Substitutions in a minibinder against a bacterial DUF86 domain-containing protein

The target was a DUF86 domain-containing protein from Bacteria.

Target sequence: MRSEITDLALRDILHHIDLATEFVANTDLVVFKNDLRTLYAVTRCLEIISEASRRVANDVKIRHPSIGWRQIAAAGNVYRHDYEDVAAQMVWDTVHRALPALRAAVSRELADKLQSPVPPHTHRGTPPPPVDG

Starting binder sequence: DEIKRLFKELMKHPERVLEIGDKLEKLIEELEREPAGSESERERRRADRGYYNASMWAYGNTPEAQAAARARRQ

In silico complex, binder last:
């Protein structure tokens, strides 16, 4: 049985992956490197993902061994330490190269929650079709 | 410095992540074995370790990197 702490952490991860992805959807690397506002927003998403990954239970992590859970947790707030354009390039590459696999793992874990008798929402209503996607 | 150069090289050549990552890890471990004399030196070491882990997250778990590692084995 997955704990409430793990459930909230998985939702935080998914939410911030989707935010980070959307923040860069209409830009390219050259523009991104010069857009400090967007860079800080995406960086904050990665920090939240890193922190939330530390709250995910180990049994979830064991089910997804291709995810570098240790690397994610240890990345932390490193992106605050700028030197040259290393941070911006690495943030960009993390969003495009690493977040999709993490999203797939987190989405699968949250979909398994839907078979639980204890719902995470009170509602409703409309079935959640975005949960599939 | 050499650690920064290796991070930049990795970003230009992500297919070499296993080779470059090994060099980075060795250099970072060597520096961590020395006593840190100042807070700025400790902060730099934390940044180096953090960037190493972030780079392995960004480049080290992709199918391309895993295929390159398999291709180098005998």
């Amino acid at each position: 049985m997955r704990s409430e702490i793990t459930d909230l952490a998985l939702r935080d991860i998914l939410h911030h992956i989707d935010l980070a992805t959307e923040f860069v959807a209409n830009t390219d690397l050259v523009v991104f490197k010069n857009d400090l506002r967007t860079l800080y927003a995406v960086t904050r998403c990665l920090e939240i993902i890193s922190e939330a990954s530390r709250r995910v239970a180990n049994d979830v992590k064991i089910r997804h061994p291709s995810i570098g859970w240790r690397q994610i947790a240890a990345a932390g707030n490193v992106y605050r330490h700028d030197y040259e354009d290393v941070a911006a390039q690495m943030v960009w590459d993390t969003v495009h190269r690493a977040l999709p696999a993490l999203r797939a793992a987190v989405s699968r874990e949250l979909a398994d929650k839907l078979q639980s008798p204890v719902p995470p929402h009170t509602h409703r209503g409309t079935p959640p079709p975005p949960v599939d996607g | 410095d050499e650690i920064k150069r290796l991070f930049k090289e990795l970003m230009k050549h992500p297919e070499r992540v296993l080779e470059i990552g090994d060099k980075l890890e060795k250099l970072i471990e060597e520096l961590e074995r020395e006593p840190a004399g100042s807070e700025s030196e400790r902060e730099r070491r934390r940044a180096d370790r953090g960037y190493y882990n972030a780079s392995m997250w960004a480049y080290g778990n992709t199918p391309e990197a895993q295929a390159a590692a398999r291709a180098r084995r005998q």

All structures and binding outcomes described here were computed rather than measured.

1. The starting binder was the first template. S55V replaced a serine in its third helix that lay against target M90. With S55V, predicted binding came out weaker than for the template. The valine only grazed M90, and binder K4 and K8 lost their salt bridges to target E84. A β-branched side chain may have fitted poorly here, and the substitution was dropped.

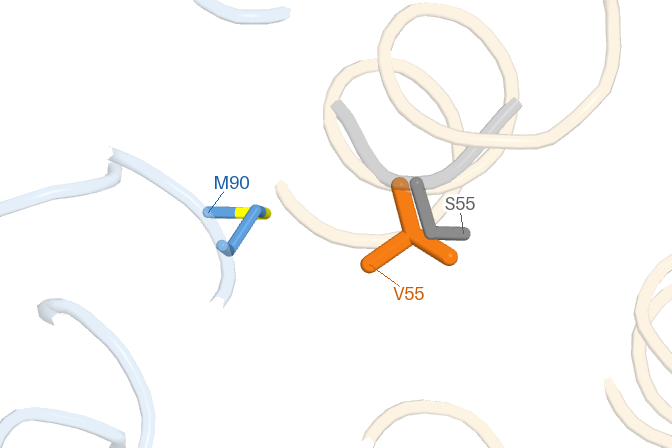
S55V beside target M90, with the old side chain in gray, the new one in orange and target residues in blue. These views use one predicted model apiece and draw its polar contacts as dashes; the discussion ignores those that don't recur across predictions.

2. F7W/Y51E changed F7, which brushed target Y83 and M90, and Y51, which lay among target V78, Y83, V86, A87 and M90 and hydrogen-bonded to the H81 backbone. With both in place, the candidate was predicted to underperform the template by a wide margin. W7 reached V86, while E51 touched only R80, Y83 and M90. Putting a charge on a largely nonpolar patch was a plausible cause, although W7 may have contributed.

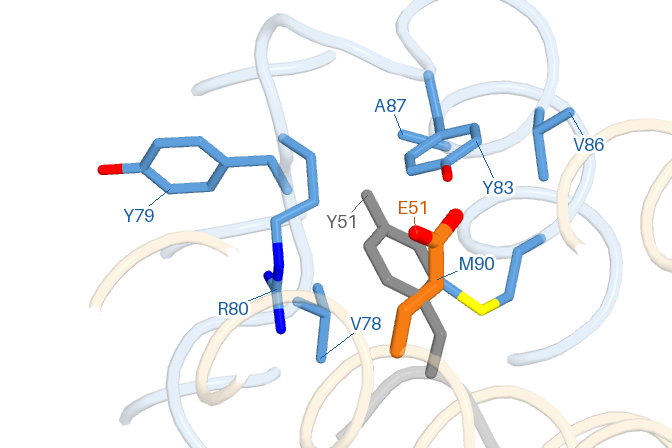
Y51E with target V78, R80, Y83, V86, A87 and M90.

3. E43H replaced a third-helix glutamate that had only slight contact with target H81. With this substitution, the complex was expected to be about as stable as before. The histidine settled against H81, while the salt bridge from binder K8 to target E84 disappeared. Position 43 appeared peripheral, and the template was retained.

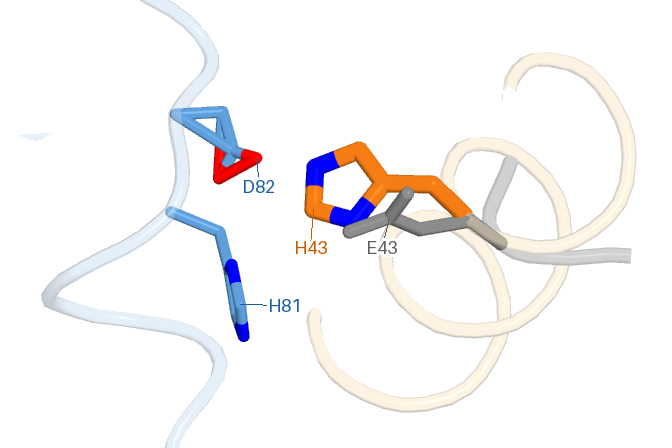
E43H near target H81 and D82.

4. E43D/A58L shortened that same glutamate and enlarged A58, which rested on target T94. The model suggested that the pair left affinity far lower than before. D43 merely brushed target R80, and L58 lay against D93 and R97 instead of T94. The leucine may have been too large for the alanine's space, although it was not tested alone.

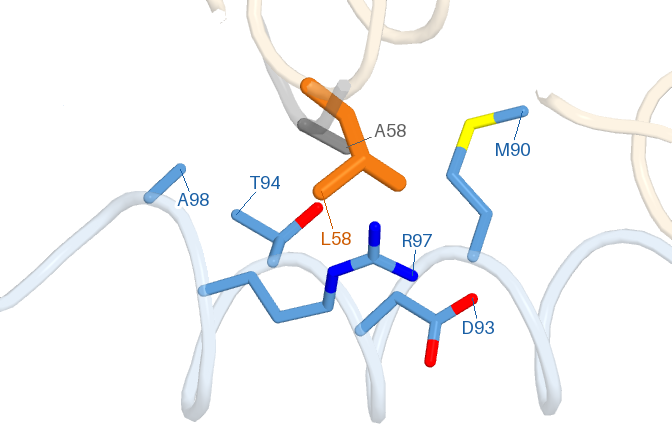
A58L with target D93, T94 and R97.

5. K4M replaced a first-helix lysine that lay against target Y83 and formed a salt bridge with E84. With K4M, predicted binding came out stronger. Methionine kept contact with Y83 and E84 and added V86, while binder W57 gained target L46 and Q71. Nonpolar packing was apparently worth more here than an exposed ion pair. This candidate became the template.

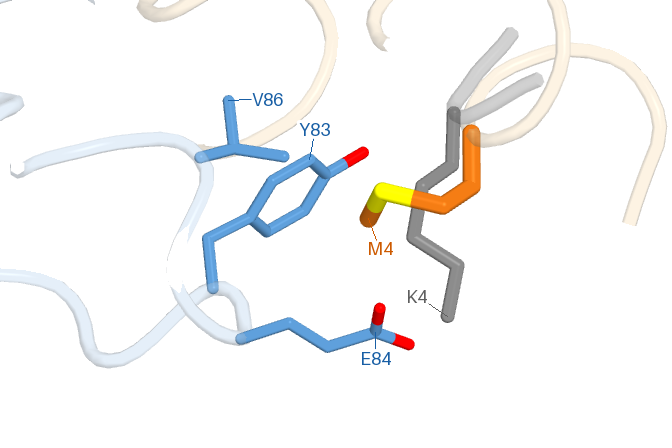
K4M with target Y83, E84 and V86.

6. Y51Q/A58M altered the tyrosine on the target's V78, V86 and M90 patch and the alanine on target T94. With both in place, the candidate was predicted to fall far short of the template. No reliable bound arrangement emerged, so its contacts could not be read. Losing the aromatic ring, crowding position 58, or both might have been responsible.

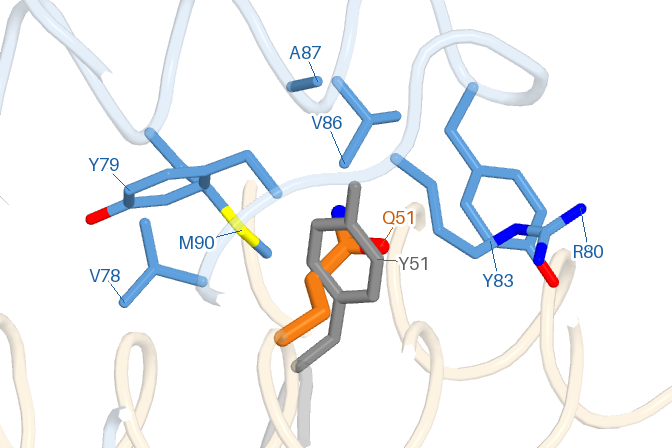
Y51Q with target V78, Y83, V86 and M90.

7. F7Y/Y59E added a hydroxyl to F7, which touched target Y83, and replaced Y59, which lay along target D93 and R97 and hydrogen-bonded to D93. The resulting complex was expected to be much less stable, and the model could not place the binder with confidence. Glutamate would have set a negative charge beside D93, a possible cause that could not be separated from F7Y.

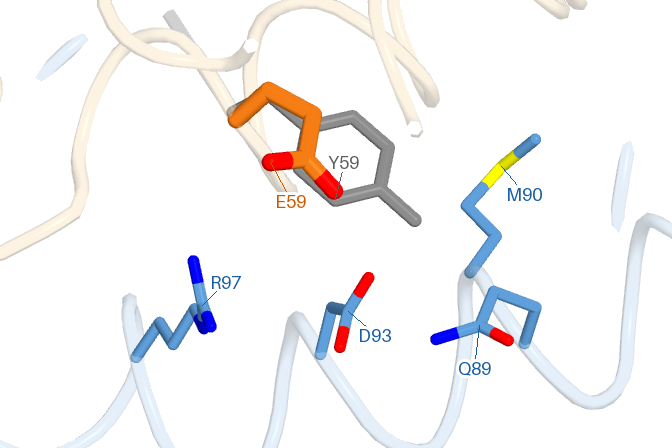
Y59E with target D93 and R97.

8. F7M/W57N/N61L/Q66N changed four binder residues. F7 touched target Y83, and W57 occupied a pocket lined by target L46, I49, Q71, I72, A75, T94, A98 and L99. N61 hydrogen-bonded to the target's G68 backbone, and Q66 skimmed the surrounding loop. The model suggested that affinity ended far lower than before, and it found no dependable binding geometry. A small, polar asparagine was unlikely to fill the tryptophan's pocket, making W57N the leading suspect.

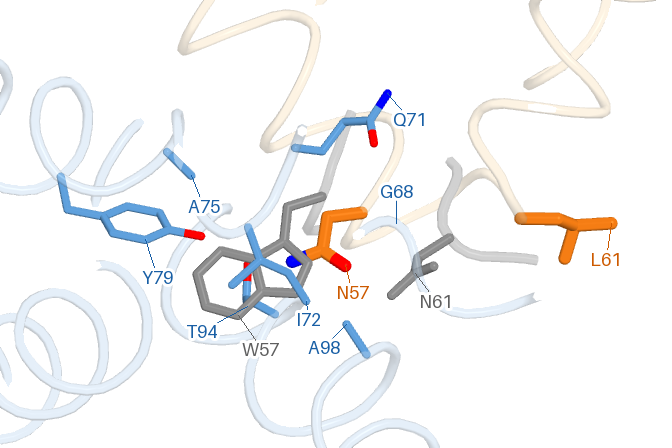
W57N and N61L with target G68, Q71, I72, A75 and T94.

9. M11W/S55I enlarged M11, which lay on target V86, Q89 and M90, and S55, which also met M90. With this pair, predicted binding came out much weaker. W11 kept V86 and Q89 but lost M90, while I55 still touched it. Binder K8 lost its hold on target E84 and V86, and binder P14 left R97. The added bulk may have displaced the first helix.

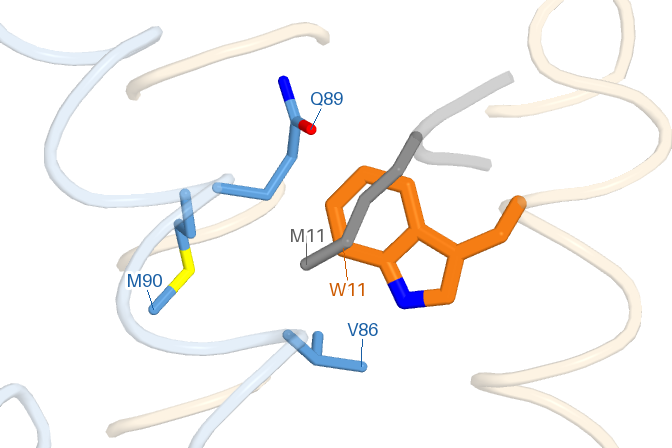
M11W with target V86, Q89 and M90.

10. A47E/Y51F/A54E/M56Q fell entirely within the binder's third helix. A47 touched target H81 and Y83, Y51 covered the nonpolar patch and bonded to the H81 backbone, A54 met Y79, and M56 met Q71. With these in place, the candidate was predicted to underperform the template badly, and its position on the target was uncertain. Burying a glutamate at 54 or losing the tyrosine hydroxyl could each have been costly.

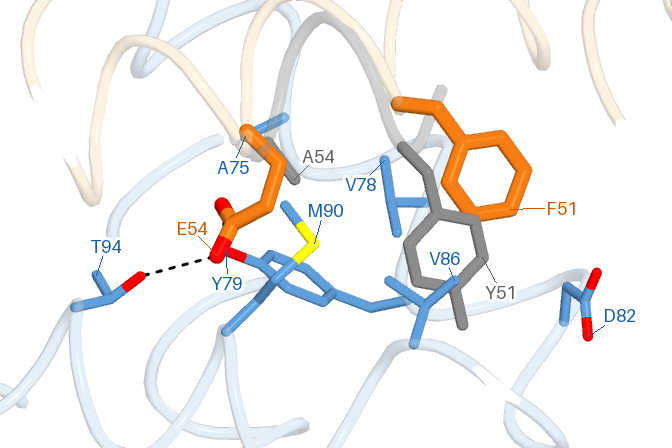
Y51F and A54E with target V78, Y79, V86 and M90.

11. I20L/E43L/G50S/A54L changed I20 and E43, which had no consistent target contact, G50, which grazed target V78, and A54, which rested on Y79. With these substitutions, the complex was expected to be more stable. L54 reached target V78, M90 and T94, while S50 lay against Y79 and hydrogen-bonded to the backbone of N77 and Y79. L43 touched H81, L20 stayed out of contact, and binder N53 gained a bond to the target's A74 backbone. Filling a nonpolar hollow and pairing with loop backbone probably both helped, although no substitution was isolated. All four passed into the new template.

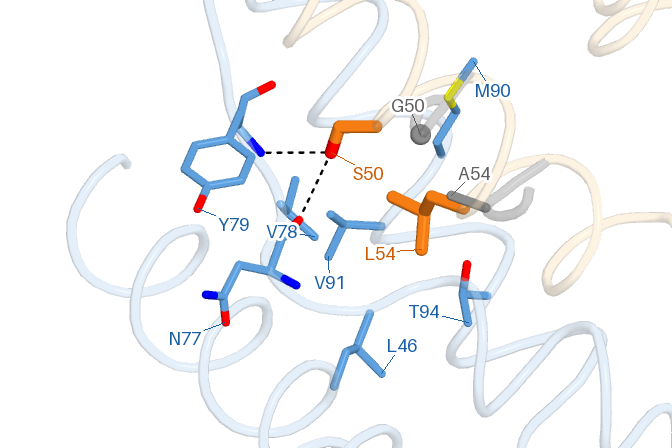
A54L and G50S with target N77, V78, Y79, M90 and T94.

12. L43S/L54M/W57F/A58F altered L43 on target H81, L54 on V78, M90 and T94, W57 in its pocket, and A58 on D93 and T94. The model suggested that the set left affinity far lower than before, with no trustworthy placement of the binder. Although the three central replacements were all hydrophobic, their shapes may have mattered: F57 could have underfilled the pocket while F58 crowded the adjoining surface.

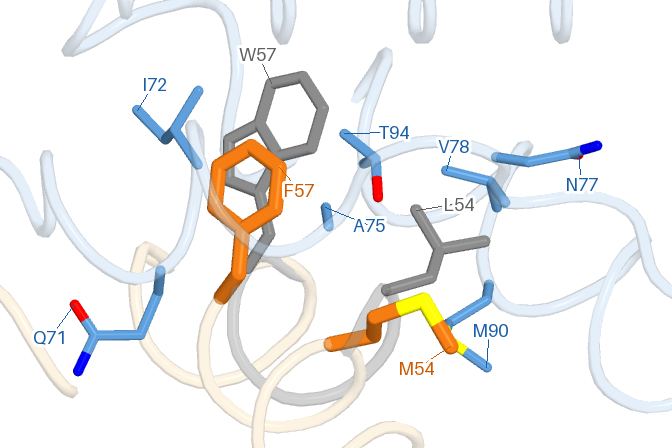
W57F and L54M with target I72, A75, V78, M90 and T94.

13. P14L replaced a proline in the loop after the binder's first helix, where it touched target R97. With P14L alone, predicted binding came out far weaker, and no convincing complex was obtained. One small contact hardly explained so large an effect. Proline's rigid backbone may have held the turn that positioned the binder's helices.

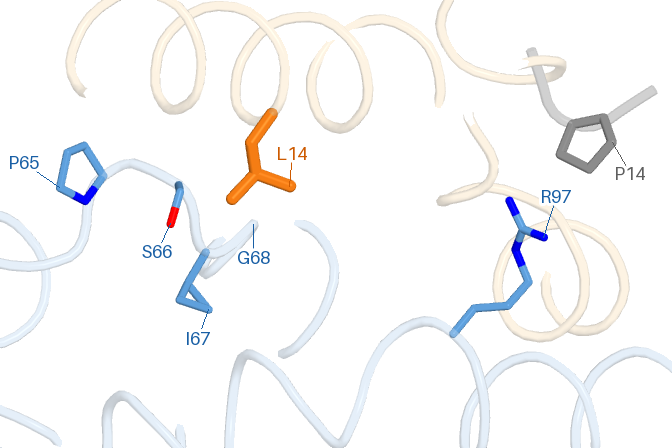
P14L laid onto the template's pose, with target R97 and residues P65 to G68.

14. L43H/R44F/L54V/A58M changed L43 on target H81, R44 on Y83, L54 on V78, M90 and T94, and A58 on D93 and T94. With these in place, the candidate was predicted to trail the template by a large margin. H43 brushed target R80, and F44 met D82. V54 touched A75 and V78 but no longer M90 or T94, while M58 extended to M90. Binder S55 lost M90, and S50 lost its bond to the Y79 backbone. Moving bulk from position 54 to 58 may have unseated the helix.

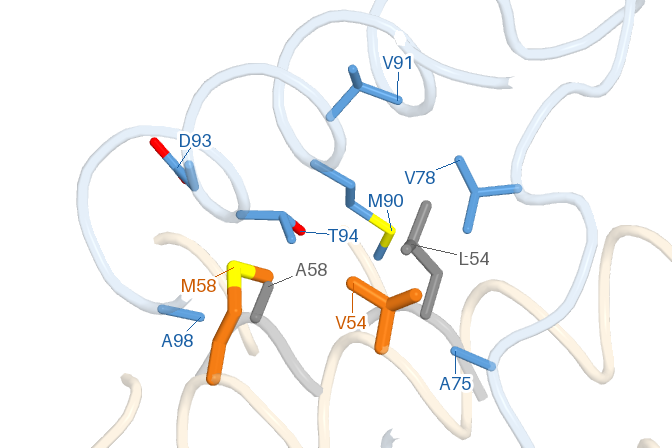
L54V and A58M with target A75, V78, M90, D93 and T94.

15. M11I replaced the first-helix methionine, which in this template touched target V86 and Q89. With M11I, the complex was expected to remain about as stable as before. Isoleucine kept both contacts and added M90, while binder R44 left target Y83. The site appeared to accept another nonpolar residue of similar size, but the template kept its methionine.

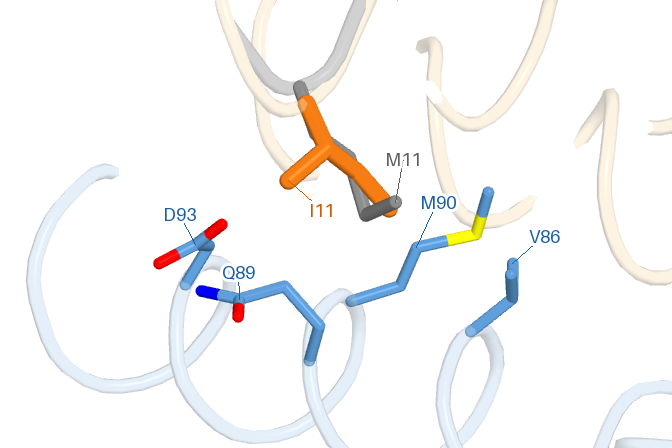
M11I with target V86, Q89 and M90.

16. A47R/N61G replaced A47, which touched target R80 and H81, and N61, which hydrogen-bonded to the target's G68 backbone. The model suggested that the pair left affinity higher than before. R47 lay against target Y79, and G61 only skimmed S66, G68 and Q71. Binder T62 and P63 gained target R97 and A101, respectively, although M4 and R44 left Y83 and L54 left T94. Glycine may have let the end of the helix turn closer to the target, and arginine suits packing against an aromatic ring. Their effects were not separated, and both entered the template.

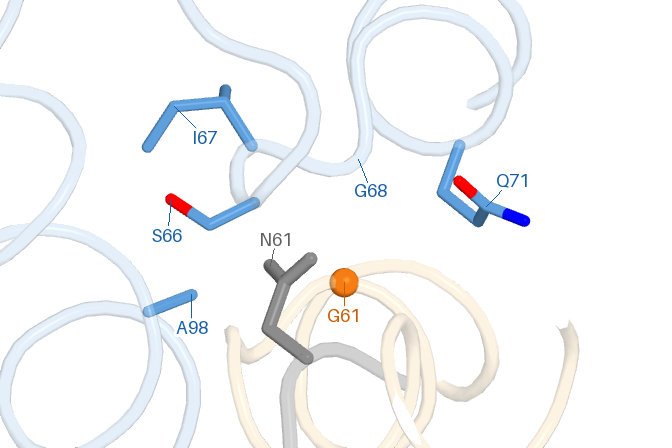
N61G with target S66, I67, G68 and Q71.

17. S55E/W57Q/Y59F/G61A altered S55 on target M90, W57 in its pocket, Y59 on D93 and R97, and G61 beside the G68 loop. With this set, predicted binding came out much weaker, and the binder could not be reliably positioned. Glutamine in the nonpolar pocket was a likely liability, but the candidate also put a charge beside M90 and removed the hydroxyl that had bonded to D93.

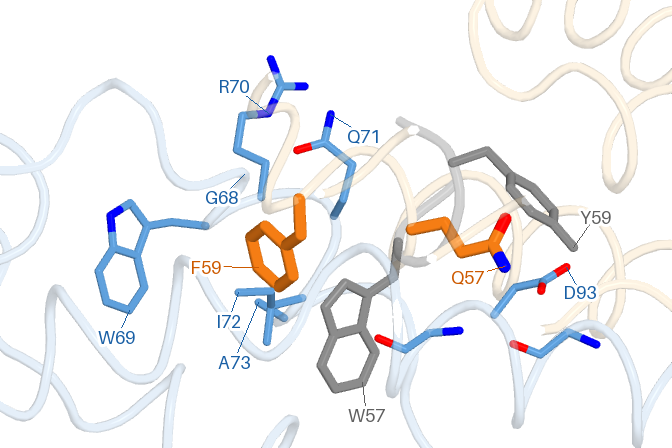
W57Q and Y59F laid onto the template's pose, with target Q71, I72, M90, D93 and T94.

18. M11V/L43W/W57E/T62Y changed M11 on target V86, Q89 and M90, L43 at the fringe of Y79, W57 in its pocket, and T62 on R97. With these in place, the candidate was predicted to perform far below the template. V11 kept the methionine's contacts and W43 met Y79, but Y62 found no lasting partner. E57 touched target I72, A75 and T94 while losing L46, I49, Q71 and L99. Leaving the pocket partly empty and placing a charge in it probably accounted for much of the decline.

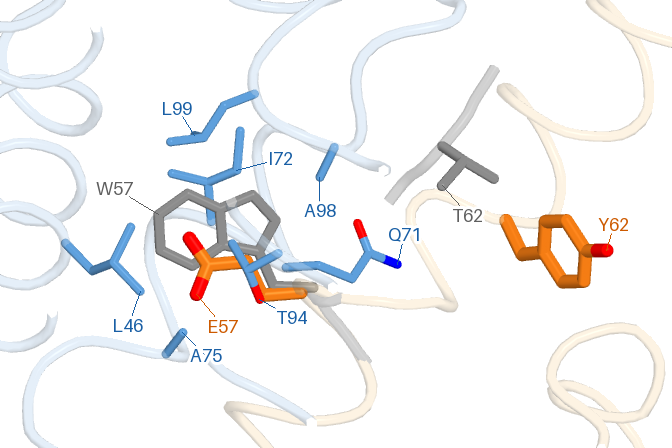
W57E and T62Y with target L46, Q71, I72, A75, T94 and L99.

The best design overall was candidate 16, which carried K4M/I20L/E43L/A47R/G50S/A54L/N61G. It was predicted to bind far better than the starting binder, and its interface was modelled with confidence.

Final binder sequence: DEIMRLFKELMKHPERVLELGDKLEKLIEELEREPAGSESERLRRRRDRSYYNLSMWAYGGTPEAQAAARARRQ

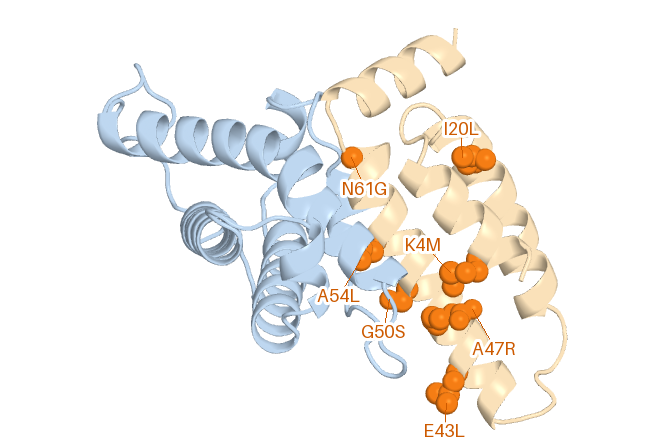
The final complex, with the target in pale blue, the binder in pale orange and the side chains that differ from the start as orange spheres.

The predictions favored an interface carried by the binder's third helix. Tryptophan at 57 filled the pocket around target L46, I49, I72 and L99. Tyrosine at 51 covered target Y79, V86, A87 and M90, leucine at 54 spanned V78 and M90, and tyrosine at 59 hydrogen-bonded to D93. Between these anchors, the favored residues were small: serine at 55 and alanine at 58.

Around this core, the predictions favored serine at 50 and asparagine at 53 for bonding to target backbone, and arginine at 47 against target Y79, introduced together with glycine at 61. On the first helix, medium-sized nonpolar side chains at 4 and 11 suited target V86, with proline at 14 in the following loop. The salt bridges to target E84 appeared dispensable.

The predictions argued against replacing P14 or placing valine at 55, each of which was tested alone. They also disfavored replacing W57, Y51 or Y59, enlarging A58, putting tryptophan at 11, or burying a charge in the nonpolar core, although that evidence came only from combined substitutions.